# Fitting a minibinder to a Tersicoccus general stress protein

A protein surface made of helices, strands and loops poses a mixed chemical problem: a binder must cover nonpolar groups while leaving polar ones either a partner or access to water. Here the surface belongs to the general stress protein FMN-binding split barrel domain-containing protein from Tersicoccus, and the binder is a helical minibinder of 73 residues. All structures and outcomes are computed predictions about the interface, not measurements.

Target sequence: MSQASQSDDSAKIIELMRKDHTVMVSTVLESGSIQSRPMTVQKVEGDGTLWFFARDNGPFAEQLSAHPQVNVAFAGSGHWVSLAGSARLEHSRTRIDELWDSATDAFFPDGKQTPGLTLIAVSPDSAEYWDQPGGGAGALLNFVKAKVTGATYDGGNRGSTEL

Starting binder: MTERERLLEAAKEKYMLGKIILKQMAIFLAMHANPKSPKSVLADLPSPDRAEEAIAKGKRMMREGIEEMKALS

Predicted structure:
């Protein structure tokens, strides 16, 4: 399988993910059970990174801090995406300002200074999609699994062994 | 891009954002109304009162967007 074929699959997955605004995010509880909730995707980056607004002081943030592996499920009209990745809290005021819009105002009526306001960044590891581009009776269901390598944080803790 | 085109795109965006707000807040209200919803999931949601306020804002955004598009046509 060529490198160009993998890039086309990743681009297709990102295209599909941008069609849906409400998604199911699944987290792992301390019990080992899976819990899911609908969430609004604030942005899908070109590298597959997903952004969500959230608060850093509730059960969702606690779950992510304990178990950062998540699944994000997109179910649209005639397409489905299952993205596996890892979540982190991102408190950057610059990123919050960049991503803030009128819909976010409705979710957070106290504004950008809402106590505990944060972003959740999901770095993708892999994704699978199904779609039915034909739509009619007997339409084929395409299935693809691709490694979607988003902006991976790979070693911000390299020691200062060099000097 | 002309000023008219910029204003038209802004009006369309306002309308679409209002629709997104309505959809998401209606989901949250339904989750609050279901007695089987997990309490830990509900704890991360806006309260029902906040969701109703957001719905009112979303409806206003949709109405303003439609009226602004109409005024520019």

Each mutant is made from the template, meaning the best design so far, and substitutions always refer to the binder.

## The second helix and the following loop

Problem: What's the likely effect of V41I/R50E, in helix 2 and the loop after it?

Solution: Likely no real change in binding. Neither the starting design nor this mutant can be placed on the target with confidence, so there are no reliable contacts to compare. The starting design remains the template.

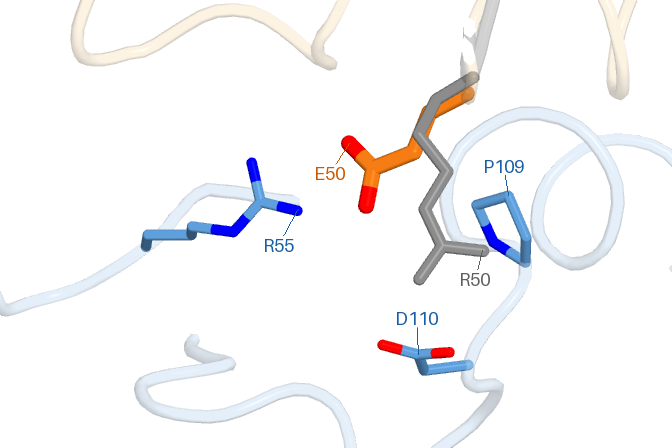
R50E is shown with the old side chain in gray, the new one in orange, and target Arg55, Pro109 and Asp110 in blue. Here and below, any dashes link polar atoms that lie close in one sampled model; the description keeps to bonds found in a majority of the models.

Problem: How would R50N change the interaction with the target?

Solution: It is predicted to strengthen it greatly. The binder now takes a defined position, with Asn50 against Pro109 in a target loop. A short, neutral amide may suit this spot better than a charged side chain. R50N enters the template.

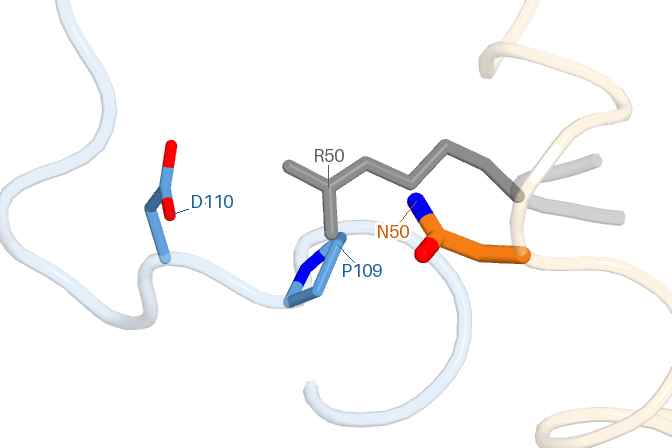
R50N is shown with target Pro109 and Asp110.

## The first and third helices

Problem: How does I20Y/K57H alter the way the binder recognises the target?

Solution: Predicted recognition worsens sharply. In binder helix 1, Ile20 touches target His21, whereas Tyr20 also reaches target Ala103 and Phe107 and hydrogen-bonds to Thr40. Binder Gln24 loses its own bond to that threonine. In helix 3, His57 keeps lysine's hydrogen bond to the target's Ser102 backbone but shifts its packing from Ser102 to Ala106. Extra contacts evidently need not mean a better fit, though neither substitution can be blamed alone.

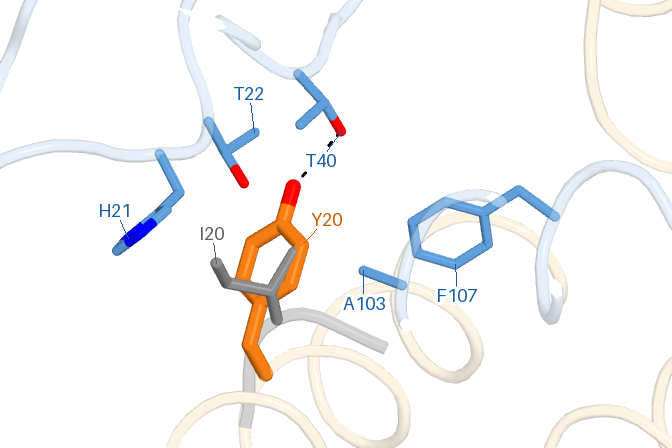
I20Y is shown with target His21, Thr22, Thr40, Ala103 and Phe107.

Problem: Does F28K, in helix 1, improve complementarity at the interface?

Solution: Yes, predicted binding improves. Binder Phe28 rests on target Phe107, while Lys28 has no lasting partner. Elsewhere, binder Ile20 gains target Ala103 and binder Pro46 gains target Phe108, although binder Lys57 stops packing against target Ser102. Removing the ring may let neighbouring residues settle better. F28K is carried forward.

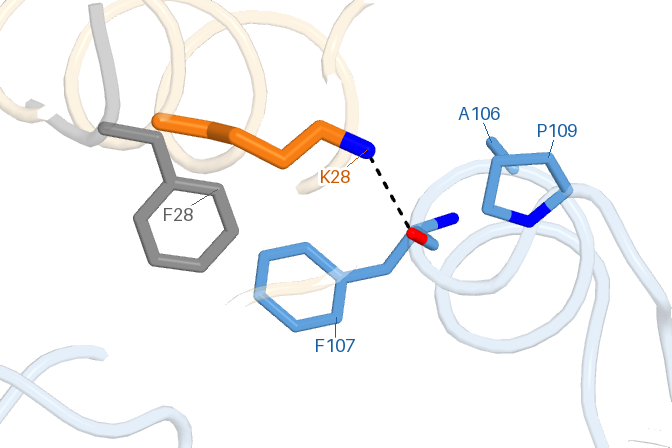
F28K is shown with target Ala106, Phe107 and Pro109.

Problem: What's the likely effect of I21L/A54W, in helices 1 and 3?

Solution: Likely a large loss in binding. Binder Ile21 lies against Ala103 and Ala106 on a target helix, while binder Ala54 makes no consistent contact. The mutant has no reliable placement. Either altered branching or tryptophan's bulk could spoil a close approach to that helix.

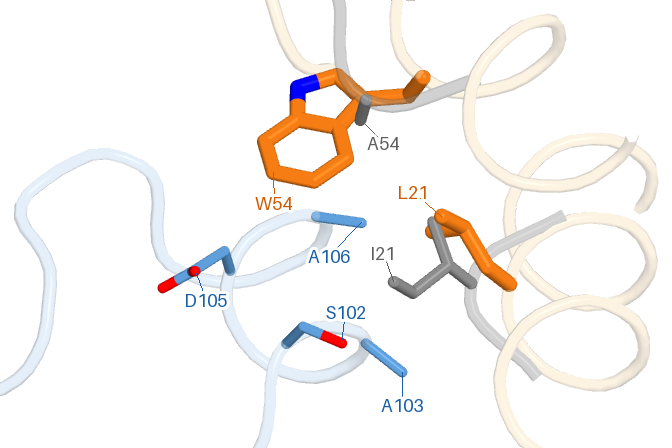
I21L/A54W is shown with target Ser102, Ala103, Asp105 and Ala106.

Problem: How would I21P change the interaction with the target?

Solution: It is expected to weaken it severely. Isoleucine's fit against target Ala103 and Ala106 gives way to an uncertain complex. Proline lacks a backbone amide hydrogen and probably distorts binder helix 1.

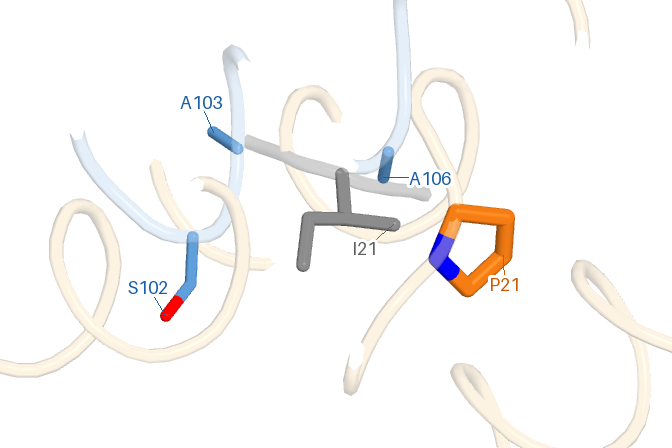
I21P is laid onto the template's pose beside target Ser102, Ala103 and Ala106.

Problem: How does M16L/M25H, in helix 1, alter recognition of the target?

Solution: Modelled recognition becomes much worse. Binder Leu16 loses methionine's contact with target His21. Binder His25 still meets target Phe107, and adds packing and a backbone hydrogen bond at Ala106. Meanwhile, binder Leu17 and Met61 lose target Asp101 and Ser102, respectively. The new bond apparently cannot repay the lost packing, but the substitutions' separate effects are unknown.

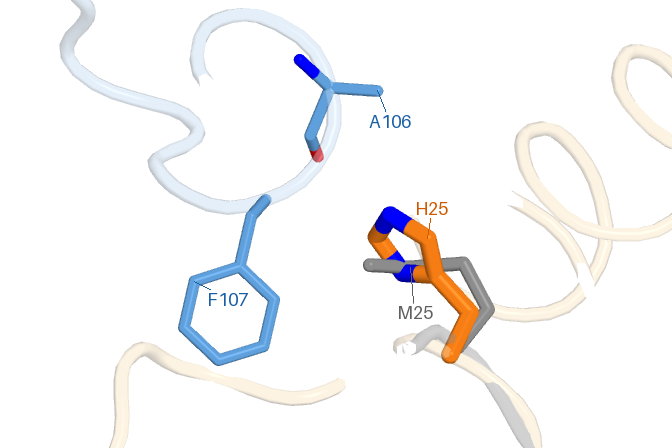
M25H is shown with target Ala106 and Phe107.

## The first and second helices

Problem: Does D44W, in helix 2, improve complementarity with the target?

Solution: No, predicted binding is far worse. Binder Asp44 lies against target Pro59 and Phe60 and hydrogen-bonds to the Phe60 backbone. With tryptophan, no dependable complex emerges. A large indole presumably cannot replace a small hydrogen-bond acceptor near the start of this target helix.

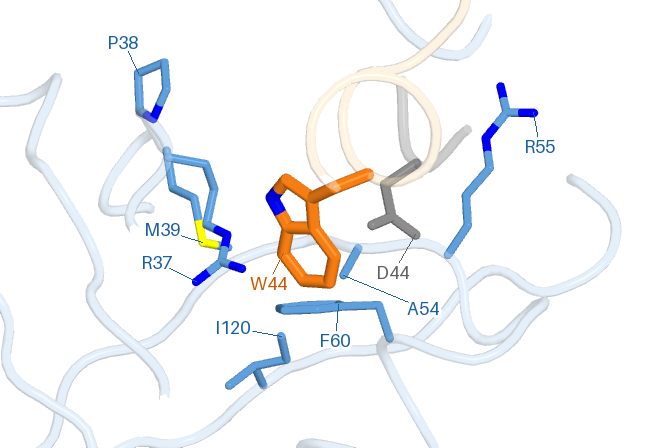
D44W is shown with target residues including Arg37, Pro38, Met39 and Phe60.

Problem: What's the likely effect of I21T?

Solution: Likely a large loss in binding, with the binder's position now uncertain. Threonine keeps isoleucine's branching but is smaller and carries a hydroxyl. The methyl groups of target Ala103 and Ala106 seem to need a fuller nonpolar partner.

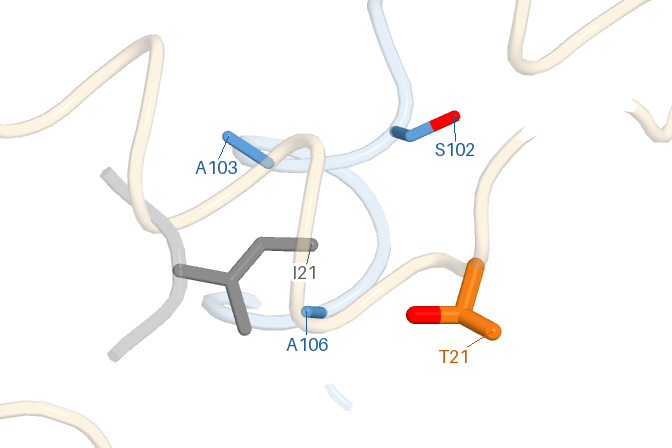
I21T is laid onto the template's pose beside target Ser102, Ala103 and Ala106.

Problem: How would P38S/D44N change the interaction?

Solution: It is predicted to weaken it greatly, leaving no convincing arrangement. In the template, the binder's loop residue Pro38 only grazes target Gln35, while Asp44 bonds to the target's Phe60 backbone. Neutral asparagine may accept that bond less well, or serine may loosen the loop; this pair cannot distinguish the two.

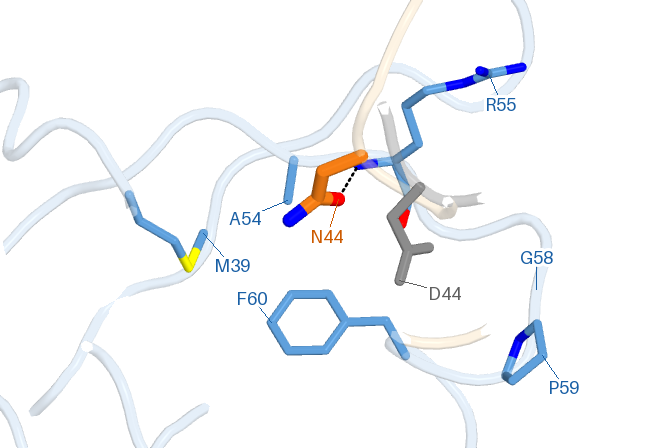
D44N is shown with target residues including Gly58, Pro59 and Phe60.

Problem: How does I27G, in helix 1, alter recognition?

Solution: Predicted recognition deteriorates badly. Binder Ile27 covers Pro38 on a target strand, and the glycine mutant cannot be docked reliably. Glycine removes the nonpolar side chain and favors helices poorly, either of which could explain the loss.

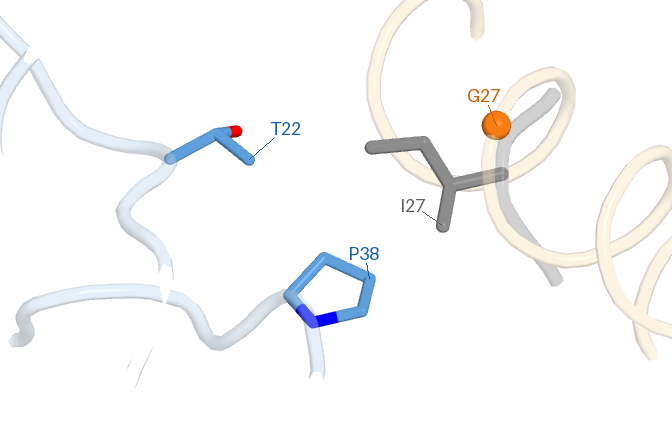
I27G is shown with target Thr22 and Pro38.

## The faces toward target Gln35, Phe107 and Pro109

Problem: Does K28R improve complementarity at the interface?

Solution: No, predicted binding is about the same. Unlike lysine, binder Arg28 touches target Phe107 and hydrogen-bonds to its backbone. However, binder Met31 and Pro46 lose target Pro38 and Phe108, respectively, so gains and losses may cancel. The template keeps Lys28.

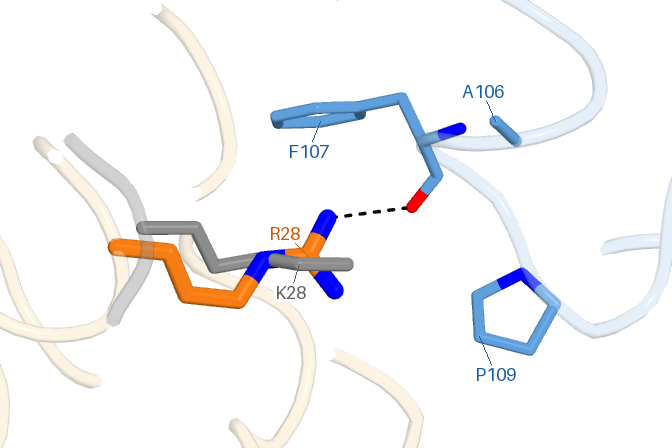
K28R is shown with target Ala106, Phe107 and Pro109.

Problem: What's the likely effect of M16Q/S40Q, in helices 1 and 2?

Solution: Likely a steep loss in binding. Binder Met16 contacts target His21, and binder Ser40 hydrogen-bonds to target Gln35 while touching Pro59. The mutant finds no trustworthy position. Glutamine could be too polar at 16, too long at 40, or both.

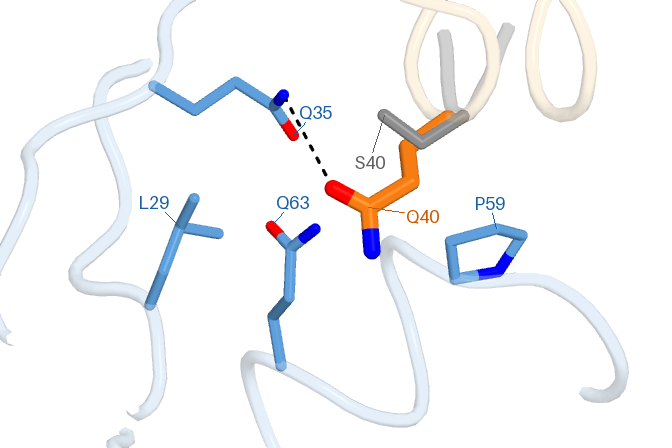
S40Q is shown with target Leu29, Gln35, Pro59 and Gln63.

Problem: How would N50V change the interaction with the target?

Solution: It is expected to weaken it greatly, and the complex becomes ill-defined. Binder Asn50 has no persistent target contact in this template, so contacts do not explain the result. Branched valine may resist a loop shape that asparagine allows.

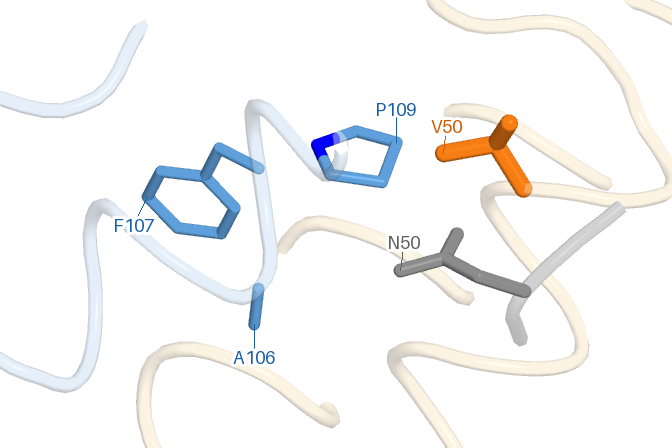
N50V is shown with target Ala106, Phe107 and Pro109.

Problem: How does Q24M/K28A, in helix 1, alter recognition?

Solution: Predicted recognition improves. Binder Gln24 meets target Phe107, whereas Met24 also reaches Pro38 and Met39 on the target strand. Binder Ala28, like lysine, has no regular partner. Binder Ile20, Leu45 and Lys57 gain packing against target Phe107, Pro38 and Ser102, respectively, while binder Pro46 loses target Phe108. Flexible methionine plausibly suits this nonpolar patch, though its effect is not isolated. Both substitutions enter the template.

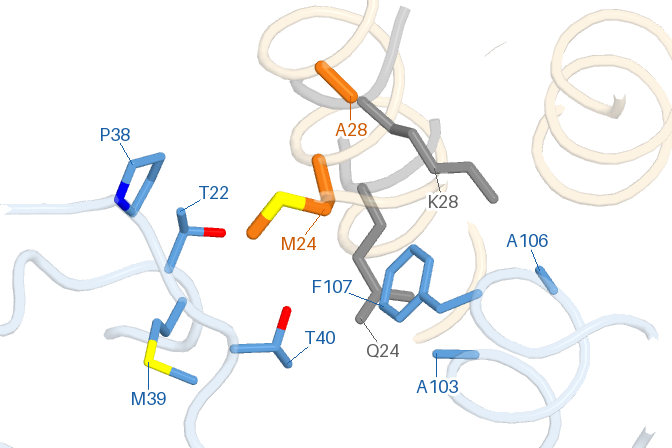
Q24M/K28A is shown with target residues including Pro38, Met39 and Phe107.

Problem: Does S40D/N50S improve complementarity with the target?

Solution: No, predicted binding is far worse. Binder Asp40 stays against target Pro59 but loses serine's hydrogen bond to Gln35. In this template, binder Asn50 bonds to the target's Ala106 backbone and rests on Pro109; serine merely brushes that proline. Binder Ile20, Asp44 and Leu45 also lose packing, although binder Ala54 gains target Ala106. Either missing hydrogen bond may contribute.

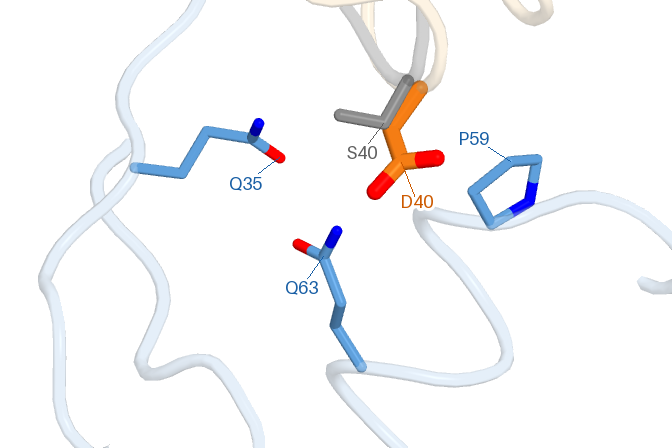
S40D is shown with target Gln35, Pro59 and Gln63.

## The whole interface

The best design carries Q24M/F28A/R50N relative to the start, and is predicted to bind far better, through a confidently modelled interface.

Final binder: MTERERLLEAAKEKYMLGKIILKMMAIALAMHANPKSPKSVLADLPSPDNAEEAIAKGKRMMREGIEEMKALS

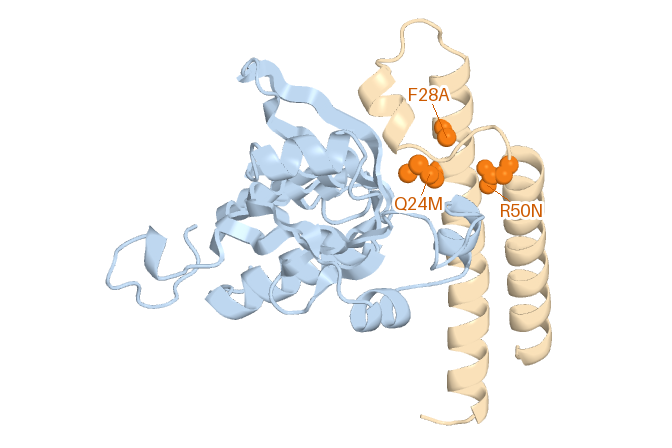
The final complex is shown with the target pale blue, the binder pale orange, and side chains that differ from the start as orange spheres.

The predictions favor a nonpolar, largely aliphatic face on binder helix 1. Ile21 meets target Ala103 and Ala106; binder Ile20, Met24 and Met25 gather around target Phe107; binder Met24, Ile27 and Met31 cover target Pro38; and binder Met16 touches target His21. Binder position 28 appears to need no direct contact, and fares better without phenylalanine.

Around that face, they favor well-placed polar groups: a small hydroxyl at binder position 40 for target Gln35, aspartate at 44 for the target's Phe60 backbone, and asparagine at 50 beside target Ala106 and Pro109. Binder Lys57 adds a bond to the target's Ser102 backbone and a salt bridge with Asp105.

They disfavor proline or threonine at binder position 21, glycine at 27, tryptophan at 44, and arginine or valine at 50. Evidence against aromatic bulk at 20 or 54, and against replacing Met16, Met25, Ser40 or Lys57, is less direct because it comes only from paired substitutions.